# Designing a minibinder for a Sinomicrobium protein

The target is the viral A-type inclusion protein from Sinomicrobium.

Target sequence: MRYLRLSTLWFTICIALTACNDKPSPETKEYNKLFDEVIAVHDEVMPEMGKLNTLAEALKKQNDTTRNYQGILDSLQLSHKAMMDWMKDFSEKFPYGEFDPKNSEPEELQAKIEILKEEKTEVYEMRDLMQESIAKAEKQLDLR

Starting binder sequence: SERRDRYLRMAEEAYREAEASPGTNPGILRLLRTGVRAARKSDDEEFVREIAEIFEKQLASAQ

Folding the sequences together gives this model.
């Protein structure tokens, strides 16, 4: 059984050697992927924030009292608030320079991954609200 | 307005400080840059103030 004991020793040595790997852990990779995706969604729609106000002002000048008109105006306002609320919430949970996933406690990294999964849902909902609000306003104003 | 310009400078300083800080996440730098660019294009003092206050809080939290 000498070879079985040597095989066990080899497995133990290999496990110890892989513990010195410089590559990011799977958890660090997941953190970075989620973080980058959330920021990419924000970057996609943040440039359109000025358009929300421009469209709202143009709709007000139409002086339309229909329920559809009021709903479009409300959705533009909600889109602005949704972006600002998202930025406030995200900035509180992920301050710049505070957290490094490579040099973090495993439990803290996992907790932040779960927060990022929630942030991903919320940022996509915010994007969808904004893009839909803009599309409805542009259609109402015949700007397509 | 002088107030809007002051708020813009606050947001710009937060971006500059994050850019100079070692280890700042590149995604955070993009978020700050995108916010500054949006604020610079805007004549809406309230919007520029909102951006600046969020970024100022980010800066204070990093200390």
């Amino acid at each position: 059984m000498r070879y079985l004991r040597l095989s066990t020793l080899w497995f133990t040595i290999c496990i110890a050697l892989t513990a010195c790997n410089d590559k990011p852990s799977p958890e660090t990779k997941e953190y970075n992927k989620l973080f980058d995706e959330v920021i990419a969604v924000h970057d996609e729609v943040m440039p359109e924030m000025g358009k929300l106000n421009t469209l709202a002002e143009a709709l007000k000048k139409q002086n339309d009292t229909t329920r559809n008109y009021q709903g479009i105006l409300d959705s533009l306002q909600l889109s602005h608030k949704a972006m600002m609320d998202w930025m406030k919430d995200f900035s509180e949970k992920f301050p710049y320079g505070e957290f490094d996933p490579k040099n973090s406690e495993p439990e803290e990294l996992q907790a932040k991954i779960e927060i990022l999964k929630e942030e991903k849902t919320e940022v996509y909902e915010m994007r969808d609200l904004m893009q839909e609000s803009i599309a409805k306003a542009e259609k109402q104003l015949d700007l397509r | 307005s002088e107030r809007r310009d002051r708020y813009l400078r606050m947001a710009e300083e937060a971006y500059r400080e994050a850019e100079a800080s070692p280890g700042t996440n590149p995604g955070i730098l993009r978020l700050l840059r995108t916010g500054v660019r949006a604020a610079r294009k805007s004549d809406d003092e309230e919007f520029v103030r909102e951006i600046a206050e969020i970024f100022e809080k980010q800066l204070a939290s990093a200390q």

All structures here are computed models, and all binding outcomes are predictions rather than measurements.

## Where binder helices 2 and 3 meet the target

Does E17N/I28V strengthen the binder's hold on the target? No, predicted binding gets much weaker. Glu17, in binder helix 1, only grazes target Tyr96, and Asn17 makes no lasting contact. In helix 2, Val28 still lies against target Phe35 and Tyr96 as Ile28 does, but with one carbon fewer. Poorer filling of the space between those rings is a plausible cause, although the two mutations are not separated here.

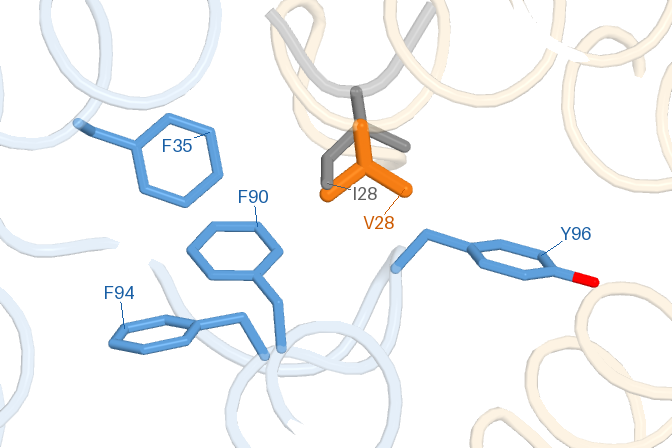
I28V beside target Phe35, Phe90, Phe94 and Tyr96, with the old side chain in gray, the new one in orange and target residues in blue. Each close-up shows one of several predicted models, with close polar atoms joined by dashes; only those that persist from model to model count as bonds in the text.

If the binder carried I51K, would its binding get stronger? No, it would be expected to weaken sharply. Ile51, in binder helix 3, nestles among target Met46, Met84 and Met87, whereas the lysine mutant cannot be placed reliably on the target. Methionines offer a charged amine little in exchange for the water it must shed, which probably explains the loss.

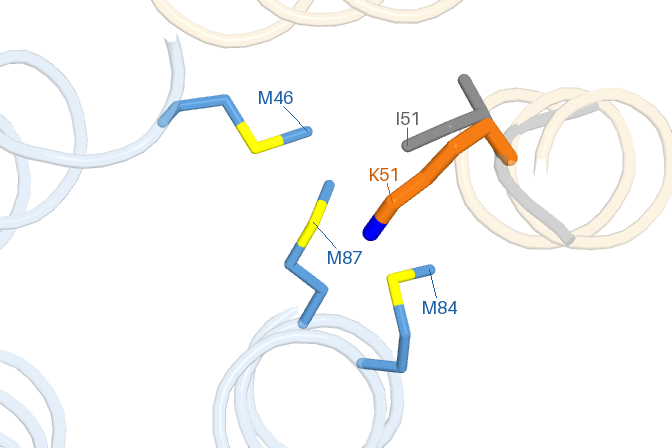
I51K, overlaid on the earlier design's pose, with target Met46, Met84 and Met87.

With A38K/L59Q, is binding tightened or loosened? Greatly loosened, according to the prediction. Ala38 in binder helix 2 rests on target Met46, and Leu59 in helix 3 rests on target Tyr96. The mutant has no trustworthy bound arrangement. Both mutations bring polar groups to nonpolar contacts, so either could be responsible.

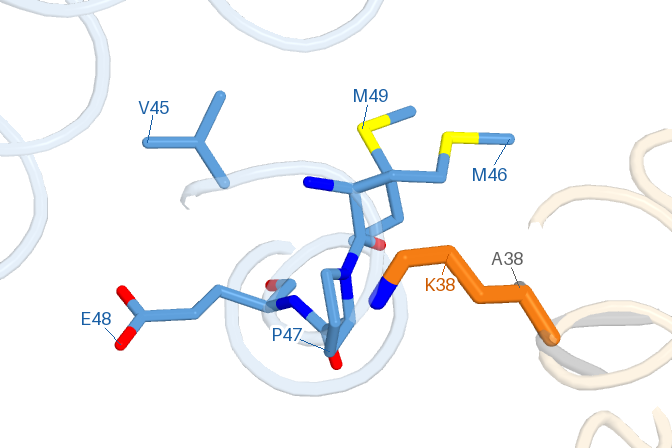
A38K, overlaid on the earlier design's pose, near target Met46, Pro47 and Met49.

Relative to the best design so far, is the F47H mutant a tighter or a looser binder? Much looser in the model, so the starting sequence stays in place. Phe47, in binder helix 3, sits among target Met46, Met49, His80 and Met84, and with histidine there no convincing complex emerges. Histidine keeps a ring, but a smaller and more polar one, which seems a poor match for this methionine-rich patch.

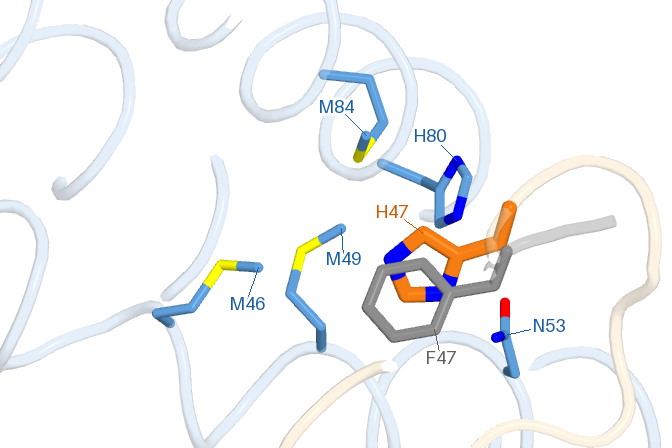
F47H among target Met46, Met49, His80 and Met84.

## The surface around target Phe35 and Asp36

Is the effect of G27F on affinity enhancing, neutral or detrimental? It is predicted to be strongly enhancing, and this mutant becomes the best design so far. Gly27, near the start of binder helix 2, has no side chain and hardly reaches target Phe35 and Ile39. Phe27 spreads across target Asn32, Phe35 and Asp36, and the gain likely comes from covering this surface. Nearby, binder Arg30 adds a salt bridge to target Asp36 and a hydrogen bond to its backbone, though binder Ile51 loses touch with target Met46.

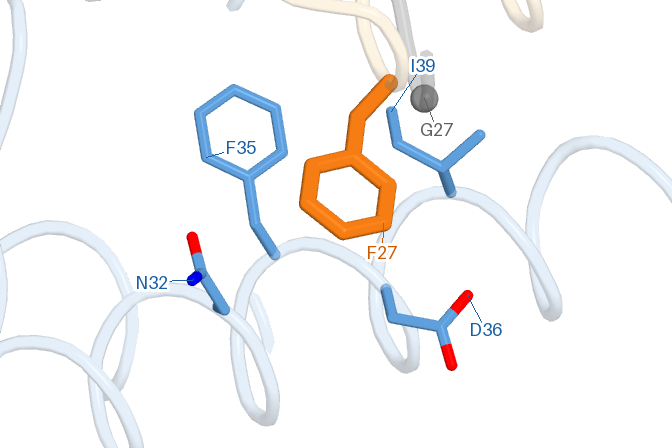
G27F with target Asn32, Phe35, Asp36 and Ile39.

Does adding R30K/E50R strengthen the hold? No, computed binding gets far weaker. Arg30 in binder helix 2 forms salt bridges with target Asp36 and Asp43 while lying on Ile39. Glu50 in helix 3 hydrogen-bonds to target His80 and touches Met84. The mutant docks differently, with Lys30 at target Leu129 and Glu132, and Arg50 just brushing target Gln77. Lysine may lack the reach of arginine's forked tip, or the charge reversal at position 50 may be the problem.

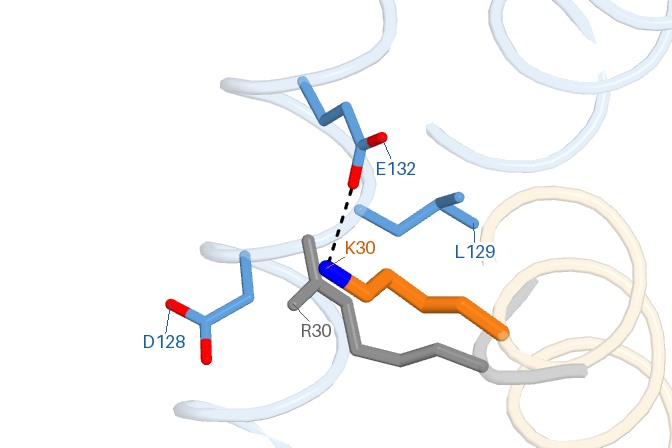
R30K near target Asp128, Leu129 and Glu132, with the earlier binder overlaid on the mutant's pose.

If the binder carried I28K, would binding get stronger? No, it is predicted to weaken severely. Binder Ile28 lies against target Phe35 and Tyr96, but Lys28 finds no stable partner, and the binder settles in a different pose. This aromatic site appears to need a nonpolar side chain.

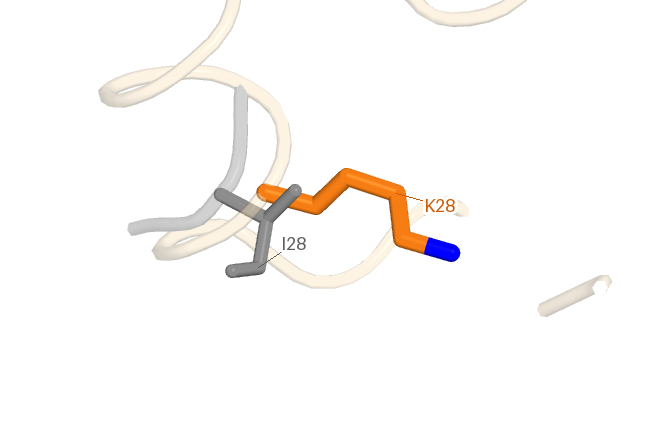
I28K, with the earlier binder overlaid on the mutant's pose.

## The binder's loops and neighboring positions

With A18I/T24G, is binding tightened or loosened? Tightened, by the look of the model, and both mutations join Phe27 in the best design so far. Ile18 in binder helix 1 keeps alanine's contact with target Tyr96 and adds a hydrogen bond to it through the binder backbone. In the following loop, Gly24 gives up most of threonine's contact with that tyrosine.

The neighbors rearrange too. Target Tyr96 gains a hydrogen bond with the backbone of binder Ser21 and contact with Asn25, while losing its packing against binder Gln58 and Leu59. Glycine's flexibility may let the loop close around the ring, or isoleucine may support it better, but neither mutation can take the credit alone.

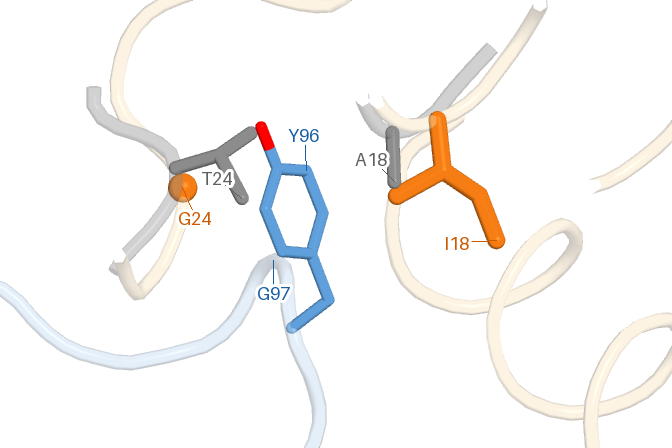
A18I/T24G beside target Tyr96 and Gly97.

Relative to the best design so far, is the D44N mutant tighter or looser? Neither; predicted affinity is about the same, and Asp44 stays. In the loop between binder helices 2 and 3, Asp44 leans on target Asn53, while Asn44 only skims target Asn53 and His80. The charge at this edge seems to matter little.

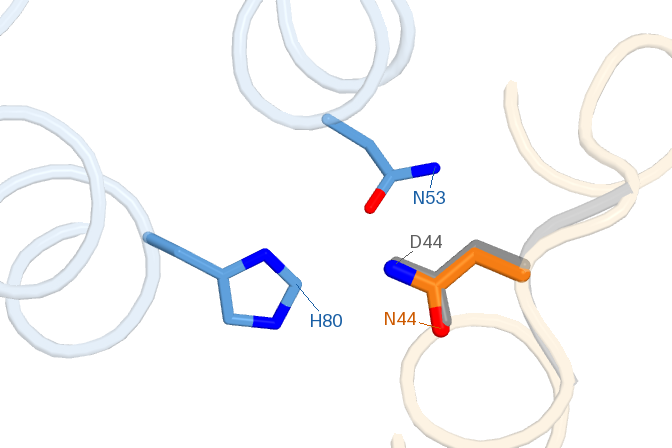
D44N near target Asn53 and His80.

Would you class G23V/A38L as enhancing, neutral or detrimental? Detrimental to predicted affinity. In the binder's first loop, Val23 trades glycine's faint contact with target Phe99 for a faint one with Tyr96. Leu38 reaches target Pro47 as well as the Met46 that alanine touches. However, binder Ser21 loses its hydrogen bond to target Tyr96, and binder Arg30 its salt bridge to target Asp43. Added bulk at either site may push useful contacts apart.

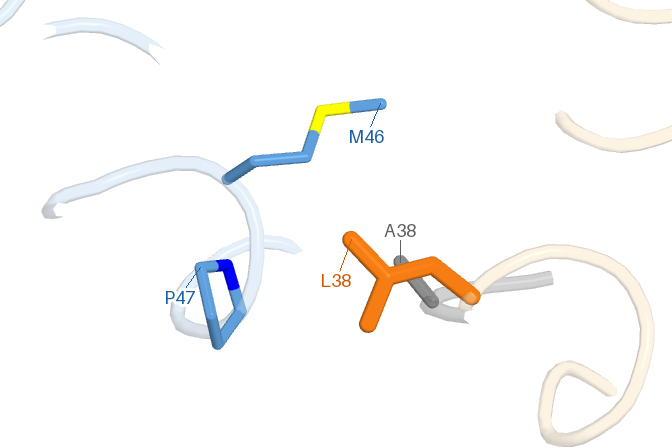
A38L beside target Met46 and Pro47.

## The contact face of binder helix 2

Does F27W strengthen the binder's grip? No, modelled binding stays roughly where it was, and Phe27 is kept. Trp27 covers the same target residues as phenylalanine, extends to target Tyr31, Ile39 and Phe99, and hydrogen-bonds to target Asp36. Binder Arg30 meanwhile loses its links to that aspartate, so the gains and losses may cancel.

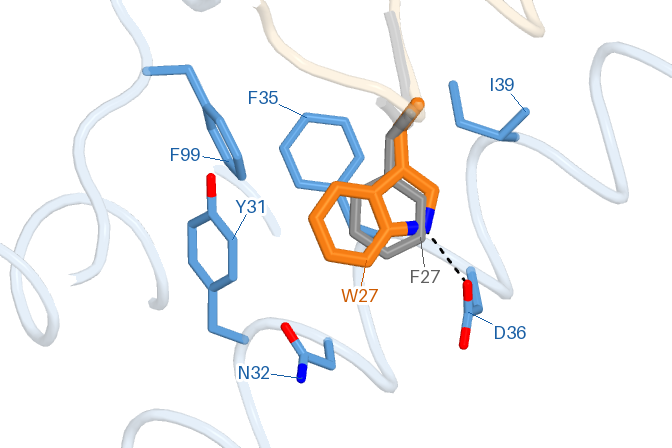
F27W with target Tyr31, Asn32, Phe35, Asp36, Ile39 and Phe99.

If the binder carried I28L, would it bind more strongly? No, binding would be expected to weaken. In the best design so far, Ile28 fits among target Phe35, Phe90, Phe94 and Tyr96. Leu28 keeps only Phe35 and Tyr96, and binder Asn25 loses its hold on that tyrosine. Leucine and isoleucine have the same atoms but branch at different carbons, so the site apparently selects for shape as well as hydrophobicity.

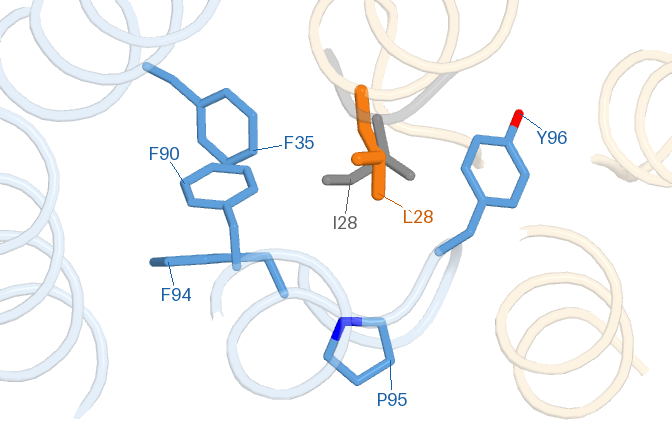
I28L among target Phe35, Phe90, Phe94 and Tyr96.

With L31V/D43S, is binding tightened or loosened? Loosened, going by the prediction. Binder Leu31 reaches target Ile39, His42, Trp86 and Met87, while the shorter Val31 retains only Ile39. The binder's own Asp43, in its second loop, scarcely meets target Asn53, and Ser43 has no steady partner. Lost packing at position 31 is the likelier cause, though valine is not tested alone.

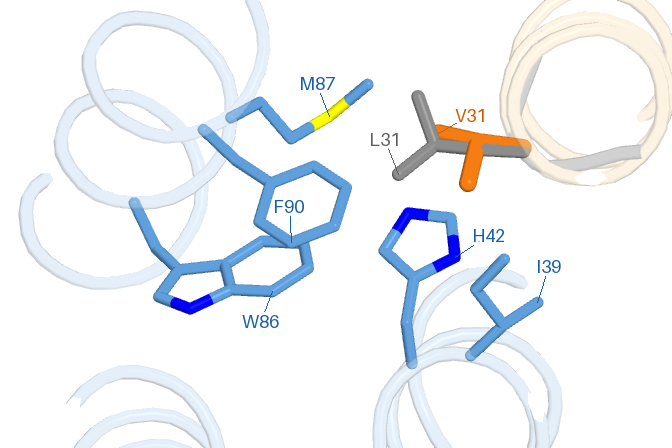
L31V with target Ile39, His42, Trp86, Met87 and Phe90.

Compared with the best design so far, is the F27Y/T34V mutant tighter or looser? Neither; computed affinity roughly matches, and the pair is not carried forward. Tyr27 preserves phenylalanine's contacts and adds a hydrogen bond to the backbone of target Asn32. Binder Thr34 touches target His42, Asp43 and Met46 and hydrogen-bonds to that aspartate. Val34, lacking a hydroxyl, loses the bond and exchanges target His42 for Pro47. The mutations may each be harmless, or may offset one another.

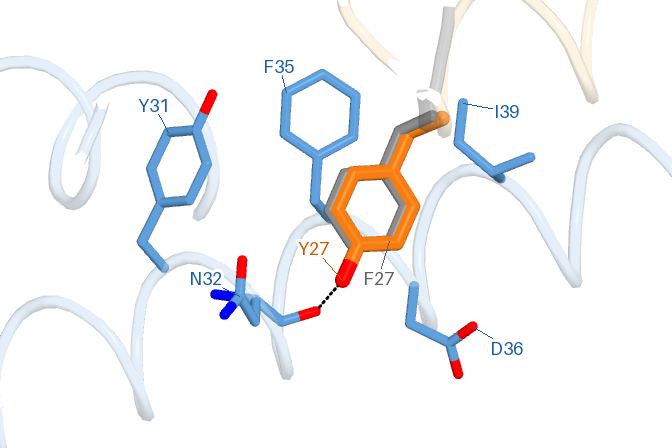
F27Y beside target Asn32, Phe35 and Asp36.

## The methionine patch and its borders

Is F47W/A62K enhancing, neutral or detrimental for affinity? The prediction is detrimental. In binder helix 3, Trp47 meets target Met46, Met49, His80 and Met84 just as phenylalanine does, and Lys62 keeps alanine's contact with target Tyr96, so these contacts do not explain the decline. Binder Glu50 does lose its hydrogen bond to target His80, and binder Asp44 its packing against target Asn53. Crowding by the larger ring is possible, but Lys62 could also contribute.

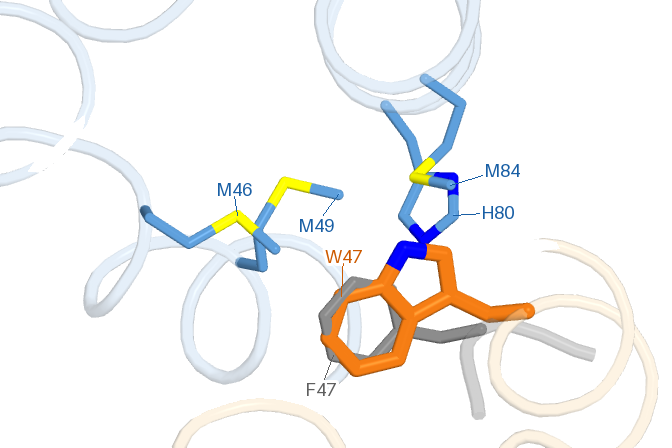
F47W among target Met46, Met49, His80 and Met84.

Does L31I strengthen the hold on the target? No, predicted binding is about unchanged, and Leu31 stays. In binder helix 2, Ile31 keeps target Ile39 and His42 and reaches Phe90 in place of Trp86 and Met87. Unlike position 28, this site seems to accept either branching pattern at this size.

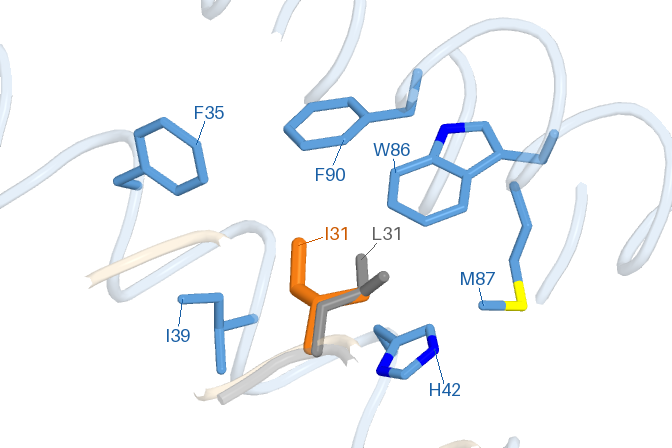
L31I with target Ile39, His42, Trp86, Met87 and Phe90.

If the binder carried D43Y, would binding get stronger? No, it is expected to stay about the same, and the mutation is not kept. The binder's loop residue Asp43 makes only glancing contact with target Asn53, and Tyr43 makes none that persists. An aromatic ring presumably adds little without a surface to lie on.

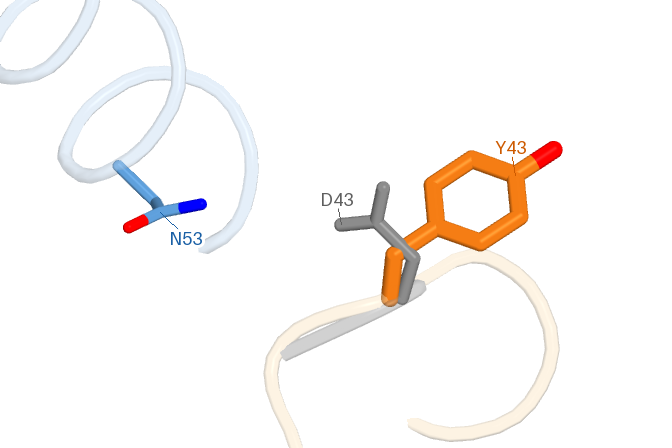
Binder mutation D43Y near target Asn53.

## What this target wants from a binder

The best design overall carries A18I/T24G/G27F and is predicted to bind far better than the starting one.

Final binder sequence: SERRDRYLRMAEEAYREIEASPGGNPFILRLLRTGVRAARKSDDEEFVREIAEIFEKQLASAQ

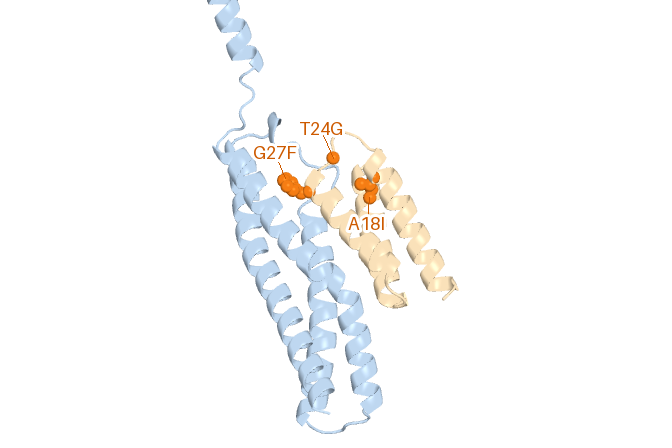
The final complex, with the target in pale blue, the binder in pale orange and side chains that differ from the start as orange spheres.

The predictions favor a closely fitted nonpolar face on binder helices 2 and 3. Position 27 benefits from an aromatic ring over target Phe35; phenylalanine suffices, and tryptophan offers no clear advantage. Position 28 does best with isoleucine in the target's aromatic cluster, while position 31 takes leucine or isoleucine. Binder Phe47 and Ile51 suit the target's methionines, and alanine remains the safest choice at 38, although larger residues there are tested only alongside other mutations.

Around this core, the models favor binder Ile18 and Gly24 together near target Tyr96. They also support keeping binder Arg30 opposite target Asp36 and Asp43, along with binder Glu50 opposite target His80. They argue against lysine at 28 or 51, histidine at 47, leucine at 28, and probably valine at 28 or 31. The single mutations at binder loop positions 43 and 44 make little predicted difference.